# Nanobody swaps against a BolA family transcriptional regulator

Target, a bacterial BolA family transcriptional regulator: METKLREAFQPTRLVIENVSGRHAGHASSPGTGESHFNALVVSEHFQGKSRVLRHRMVYEVLAEEIAGPIHALSLTLLAPGED

Starting nanobody, numbered sequentially along the chain: QVQLVESVGGLVQPGDSLRLSCAASGPRADEASIAWFRQVPGKEREFVSHINAIGITKYADSVEGRFTISRDSAKRTVYLQMNTLAPEDTAAYYCAATRILVMKSFPESNYDSWGQGTLVTVSS

Structure prediction before any mutation:
Amino acid sequence: METKLREAFQPTRLVIENVSGRHAGHASSPGTGESHFNALVVSEHFQGKSRVLRHRMVYEVLAEEIAGPIHALSLTLLAPGED
Amino acid sequence: QVQLVESVGGLVQPGDSLRLSCAASGPRADEASIAWFRQVPGKEREFVSHINAIGITKYADSVEGRFTISRDSAKRTVYLQMNTLAPEDTAAYYCAATRILVMKSFPESNYDSWGQGTLVTVSS
């Protein structure tokens, strides 16, 4: 996930937080490959792009991860100066 | 915080249609994923339908083919078109919001903002 985001967007700021452990105690949490990620991406590639388009751009870059191990993904997608 | 306001529900007969709306406001409301849940008294809230920020939809098996979720980004409003209503659809309907773009399950704990609920009654 991190490598793909860096290659696609050359972010000026990238923060990825794995929050899957905060769901410990759920039947779906123990022994799961389930992953809940929060990602902050600040990139010039988002300049002039709508929020919907930014989300679509990231969705397409991470299509394999979304189809596979990612169970939940929250995004904050900003242009420089929006931070 | 995203704020959510549902439309007024109603009393309808079996086979009728009803459209609910959920108006979203607040910072970055157009980035929210919106879902509908419903609750019969004495039972837990049941997932009905979900639409994310890029328009991907999901439905509970019990409503798929009868209900359609859609969103109008310009109006910041999500709609639930409920067709072929049956008495089993009688419930309080709630819209809910989350920042989560991708979800493979739809527990109510994933949603951090909720409307006040609106009653839909389907009588015989």
């Amino acid at each position: 996930m991190e490598t793909k985001l860096r290659e696609a967007f050359q972010p000026t700021r990238l923060v990825i937080e794995n929050v899957s452990g905060r769901h410990a105690g759920h039947a779906s949490s123990p022994g799961t490959g389930e992953s809940h990620f929060n990602a902050l991406v600040v990139s010039e590639h988002f300049q002039g792009k709508s929020r919907v388009l930014r989300h679509r751009m990231v969705y397409e870059v991470l299509a394999e991860e979304i189809a596979g191990p990612i169970h939940a993904l929250s995004l904050t997608l900003l242009a420089p100066g929006e931070d | 915080q995203v704020q959510l306001v549902e439309s007024v529900g109603g009393l309808v007969q079996p086979g009728d249609s009803l459209r609910l709306s959920c108006a979203a406001s607040g910072p970055r409301a157009d980035e929210a994923s919106i879902a509908w849940f419903r609750q019969v008294p004495g039972k837990e809230r049941e997932f009905v339908s979900h639409i994310n920020a890029i328009g991907i939809t999901k439905y509970a098996d019990s409503v798929e083919g009868r209900f359609t979720i859609s969103r109008d980004s310009a109006k910041r409003t999500v709609y639930l078109q409920m067709n072929t209503l049956a008495p089993e659809d009688t419930a309080a309907y709630y819209c809910a919001a989350t920042r989560i773009l991708v979800m493979k399950s739809f527990p109510e704990s994933n949603y951090d903002s909720w409307g006040q609920g609106t009653l839909v009654t389907v009588s015989s």

All structures and binding effects here are model predictions, and experiments might show otherwise.

## I100Y

Problem: Would the I100Y mutant bind the target more weakly than the starting nanobody, our reference, or more strongly?

Solution: More strongly, by prediction. In the binder's CDR3, I100 rests only against target A72. Tyrosine also reaches L73 and S74, and this broader cover of the strand probably helps. The mutant becomes the reference.

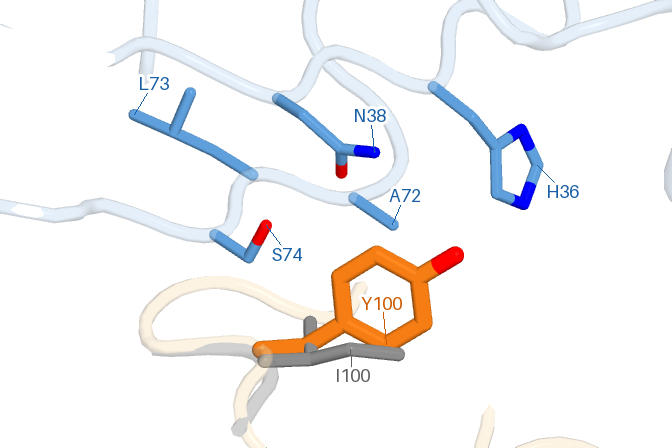
I100Y near target A72, L73 and S74, with the old side chain gray, the new one orange and target residues blue. In every panel, a dashed line is a polar contact in that particular model; the text follows the consensus of the predictions, so the two can differ.

## V102T

Problem: What happens to affinity when V102T enters CDR3?

Solution: Predicted affinity holds steady. Threonine, shaped like valine but more polar, loses side-chain contact with target L73 while keeping Y59, I66 and the backbone hydrogen bond to L73. Binder K104 gains a bond to target A67's backbone. The reference stays.

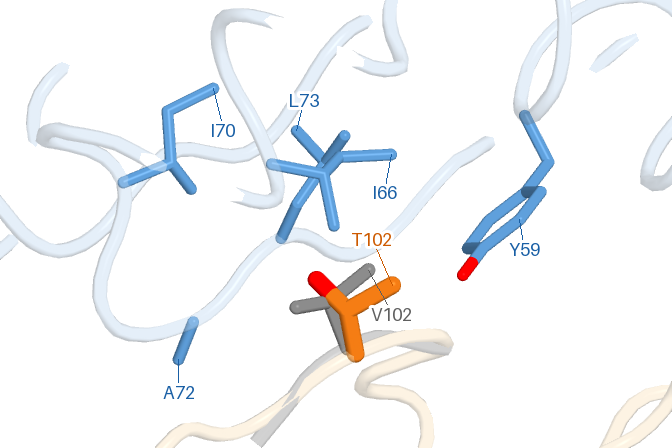
V102T beside target Y59, I66 and L73.

## I56F, L101P, K104F, N110D

Problem: Does the mutant with I56F in CDR2 and L101P, K104F and N110D in CDR3 lose affinity?

Solution: Yes, predicted affinity drops sharply, and the binder cannot be placed reliably. Proline lacks a backbone NH, which could break position 101's pairing with target L73. Phenylalanine cannot replace K104's side-chain bonds to the backbone of target I66, G68 and I70. Neither suspect is isolated, and the set is dropped.

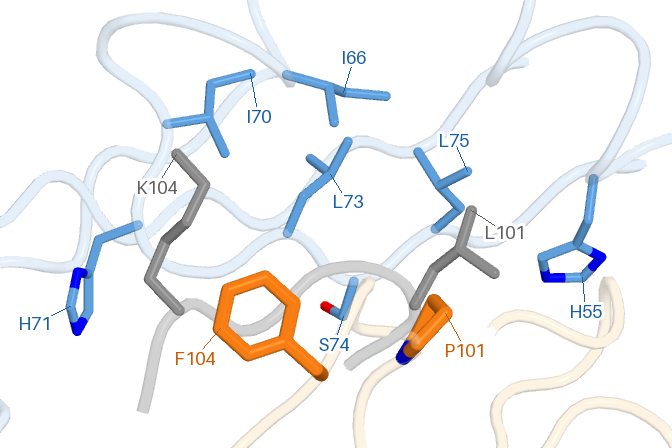
K104F and L101P laid onto the earlier design's pose, near target H55, I70, H71 and L73.

## A53W, Y100E, L101F, N110L

Problem: I need a binder at least as good as the reference. Do A53W in CDR2 and Y100E, L101F and N110L in CDR3 clear that bar?

Solution: No, the mutant is predicted to fall far short, with no trustworthy binding geometry. Glutamate may put a charge where a ring covered target A72 to S74, and tryptophan adds bulk where alanine grazed target V52. We cannot apportion blame, and the reference stands.

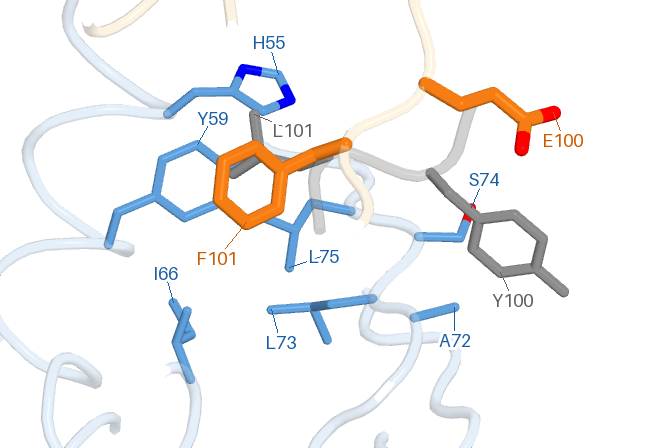
L101F and Y100E near target H55, Y59 and A72 to L75.

## I54V, R99L, Y100A, V102T

Problem: Do I54V in CDR2 and R99L, Y100A and V102T in CDR3 disrupt association?

Solution: Yes, severely in the model, leaving the binder's position uncertain. V102T alone is tolerated, so suspicion falls on the others or the combination. Shortening binder I54, which lies against target H55, R56 and Y59, while removing the Y100 ring plausibly strips too much contact. None is kept.

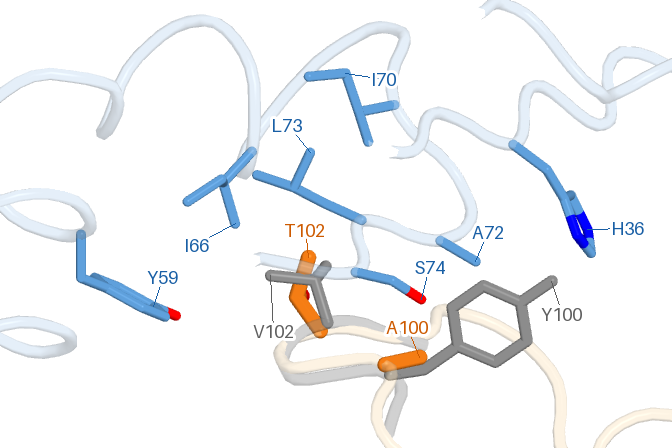
V102T and Y100A near target Y59, I66, A72 and L73.

## L101F

Problem: Is the nanobody a worse binder than the reference after L101F?

Solution: No, it is predicted to bind better. This CDR3 position keeps target H55, Y59 and its backbone bond to L73, and now reaches L75, although binder V102 loses Y59. The ring seems to span the space between the target's helix and strand better than leucine. L101F is carried forward.

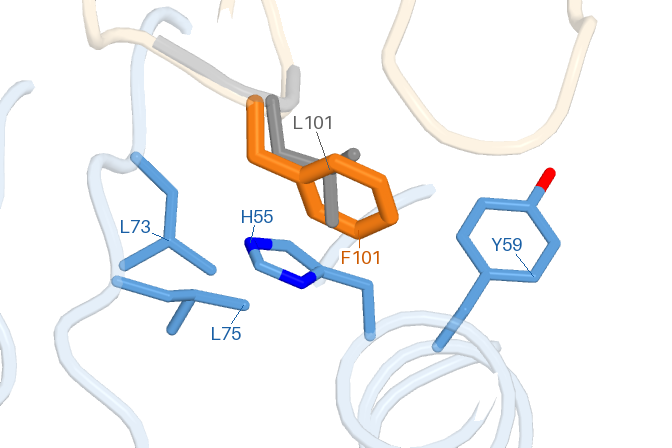
L101F among target H55, Y59, L73 and L75.

## I56M

Problem: Would I56M make binding weaker or stronger?

Solution: Probably neither; the predictions are roughly equal. Both hydrophobic side chains lean on target Y59 from CDR2, and methionine finds no additional partner. The reference keeps isoleucine.

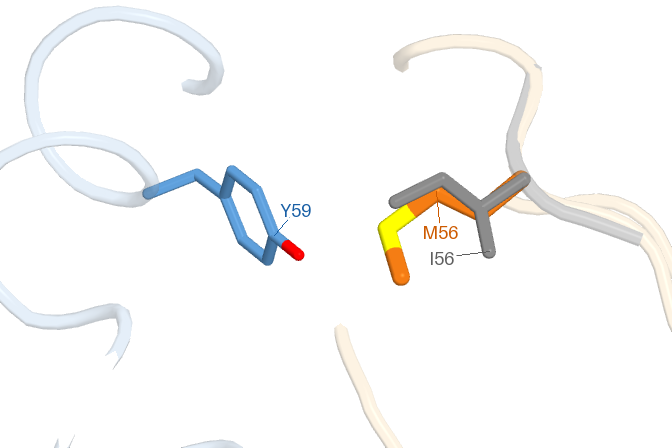
I56M beside target Y59.

## F101S

Problem: What does F101S do to affinity?

Solution: Predicted affinity falls. Serine retains target L75 and the L73 backbone bond, but trades ring contact with H55 and Y59 for hydrogen bonds. Binder E31 and N52 also gain bonds to those two residues. Apparently these polar links do not repay the lost ring, so F101 stays.

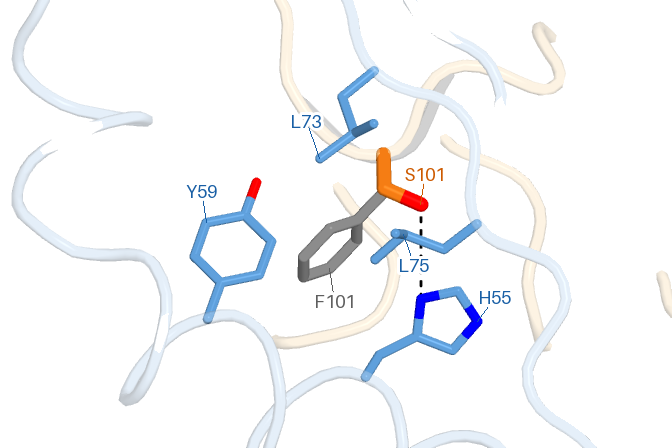
F101S among target H55, Y59, L73 and L75.

## A29V, D30E, G55D, Y100I

Problem: Does the mutant with A29V and D30E in CDR1, G55D in CDR2 and Y100I in CDR3 lose affinity?

Solution: No, it gains predicted affinity, which the contacts do little to explain. Binder positions 29 and 55 have no lasting partner before or after. D30E gives up a salt bridge to target R51. Y100I loses target L73, S74 and a hydrogen bond the reference makes to H23, keeping only A72, while binder V102 regains target Y59. All four swaps enter the reference, with none individually credited.

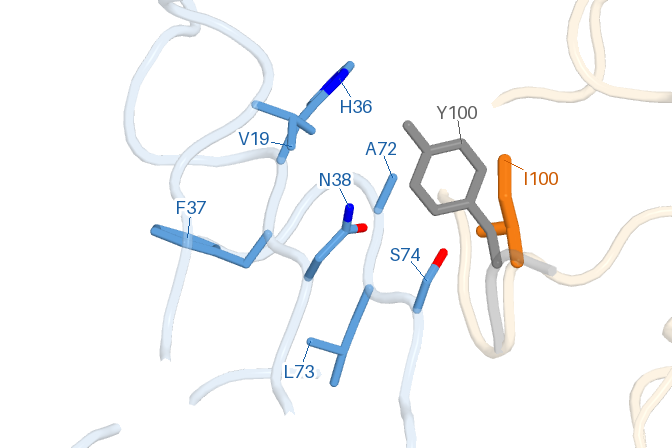
Y100I near target H36, A72, L73 and S74.

## R28S, I56F, F101Y, S105P

Problem: Do R28S in CDR1, I56F in CDR2, and F101Y and S105P in CDR3 at least match the reference?

Solution: No, predicted binding falls far short, and no dependable arrangement emerges. Tyrosine's hydroxyl might fit poorly among target H55, Y59 and L75, proline might bend CDR3, or phenylalanine might crowd Y59. These remain guesses, and the reference is unchanged.

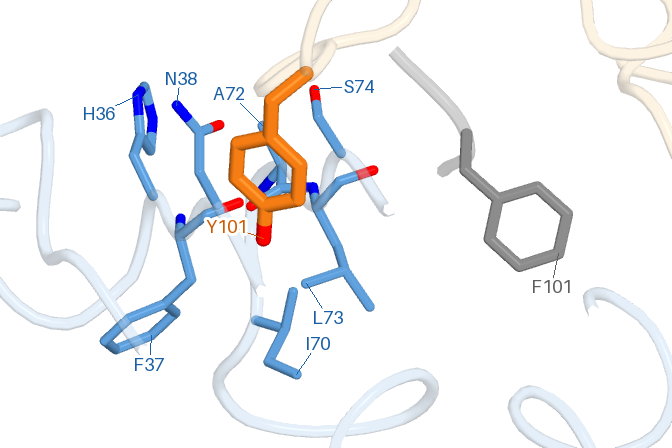
F101Y laid onto the earlier design's pose, with target I70, A72, L73 and S74.

## F101L

Problem: Does F101L disrupt association?

Solution: Yes, the predicted disruption is large. Leucine keeps target H55 and the L73 backbone bond but lets go of Y59 and L75. This supports the idea that the ring bridges helix and strand, so F101 remains. Serine's milder loss comes from a different reference, so the two are not directly comparable.

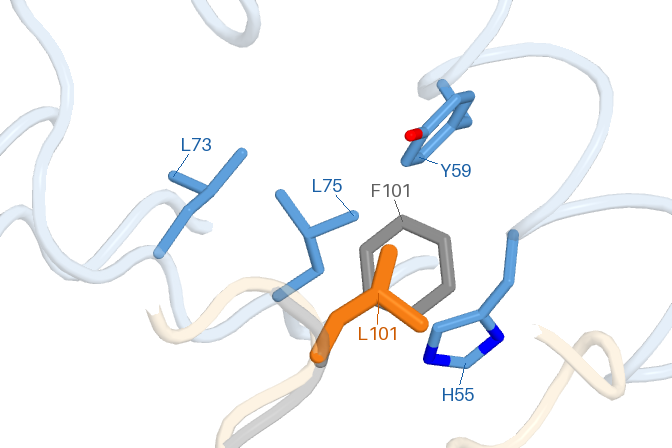
F101L among target H55, Y59, L73 and L75.

## R28L, A32L, I56M, D112G

Problem: Is the binder worse after R28L and A32L in CDR1, I56M in CDR2 and D112G in CDR3?

Solution: No, predicted binding improves. Binder R28 only brushes target L75 and T76, whereas leucine settles against R51, perhaps helped by losing a like charge. Positions 32 and 112 stay clear of the target, M56 keeps target Y59, and binder V102 loses it. I56M alone is neutral in an earlier reference, but no swap is isolated as the cause. All four are carried forward.

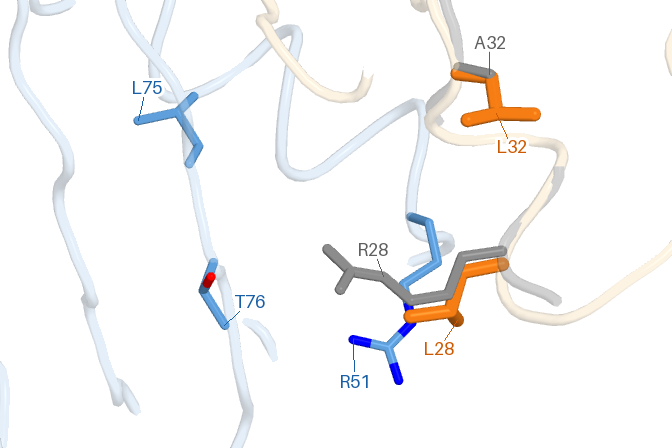
R28L and A32L with target R51, L75 and T76.

## R99Y

Problem: Would R99Y bind more weakly than the reference, or more strongly?

Solution: Most likely neither, according to the model. Both side chains merely skim target S74 from CDR3, so trading charge for a ring probably matters little here. R99 stays.

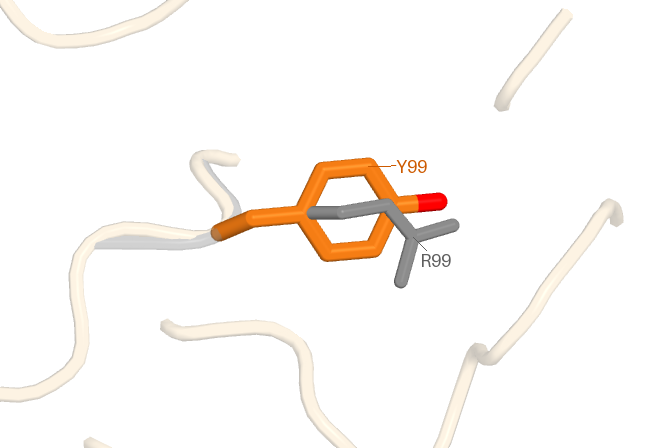
R99Y, with no target residue close enough to be drawn.

## V102M

Problem: How does affinity respond to V102M?

Solution: It is predicted to hold steady. Methionine keeps target I66 and the L73 backbone bond, exchanging side-chain contact with L73 for Y59. Binder M103 also meets target A72. The exchange appears even, and valine is retained.

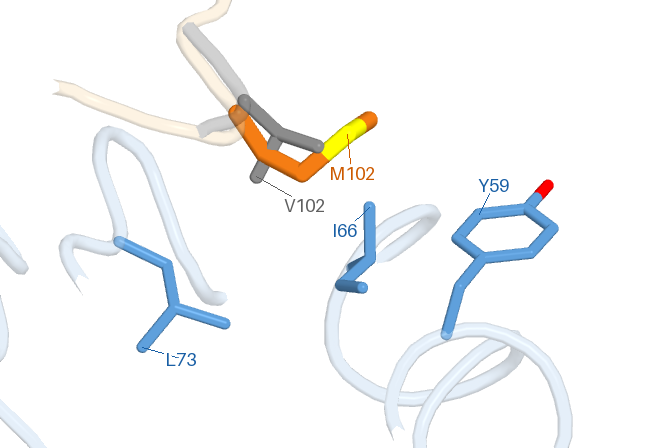
V102M beside target Y59, I66 and L73.

## I100N

Problem: Does the I100N mutant lose affinity?

Solution: Yes, a great deal in the prediction. Isoleucine sits against target A72, while asparagine only grazes A72, L73 and S74. Since tyrosine also serves here, the position probably needs a sizeable nonpolar surface, which a small amide lacks. I100 remains.

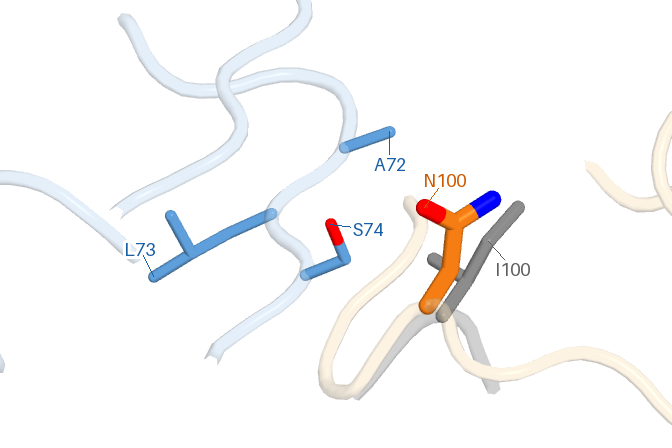
I100N beside target A72, L73 and S74.

## V102F

Problem: I want nothing weaker than the reference. Does V102F qualify?

Solution: Yes, it is a predicted match. The ring keeps target I66 and trades L73 for I70, while the L73 backbone bond persists. Binder F101 picks up target L73, and binder M103 meets A72. Position 102 seems accommodating, but with no gain the reference stays.

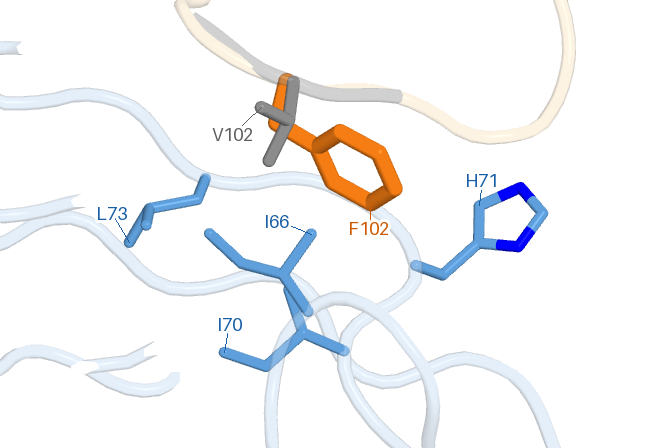
V102F near target I66, I70, H71 and L73.

## What this target wants

The best design carries R28L, A29V, D30E, A32L, G55D, I56M, L101F and D112G, with position 100 back at isoleucine. It is predicted to bind far better than the start, through a confidently modelled interface.

Its sequence is: QVQLVESVGGLVQPGDSLRLSCAASGPLVEELSIAWFRQVPGKEREFVSHINAIDMTKYADSVEGRFTISRDSAKRTVYLQMNTLAPEDTAAYYCAATRIFVMKSFPESNYGSWGQGTLVTVSS

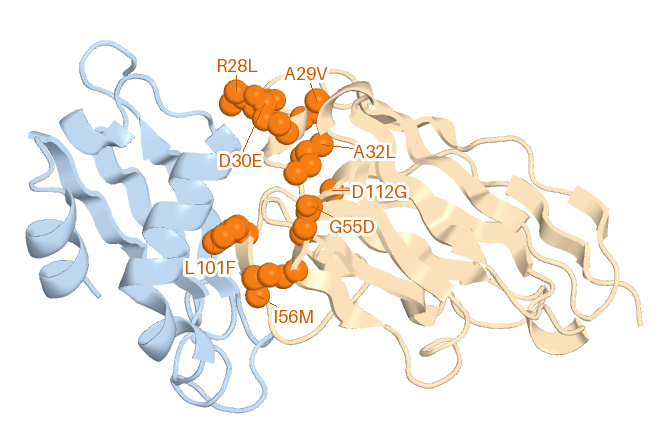
The final complex, target pale blue and binder pale orange, with side chains that differ from the start as orange spheres.

The predictions favor a CDR3 whose backbone pairs with target L73 through positions 101 and 102, and with H71 through K104, whose side chain also bonds to the backbone of target I66, A67, G68 and I70. They prefer phenylalanine at 101, spanning target H55, Y59 and L75, and isoleucine or tyrosine at 100, against A72. Position 102 accepts valine, threonine, methionine or phenylalanine.

Along the target's helix, the favored design sets hydrophobic I54 against H55, R56 and Y59, and isoleucine or methionine at 56 against Y59. Binder L28 and E30 flank target R51, while binder E31 supplies the salt bridge.

The predictions argue against asparagine at 100 and serine or leucine at 101. Proline in CDR3 and replacement of K104 deserve caution, though they appear only among multiple swaps.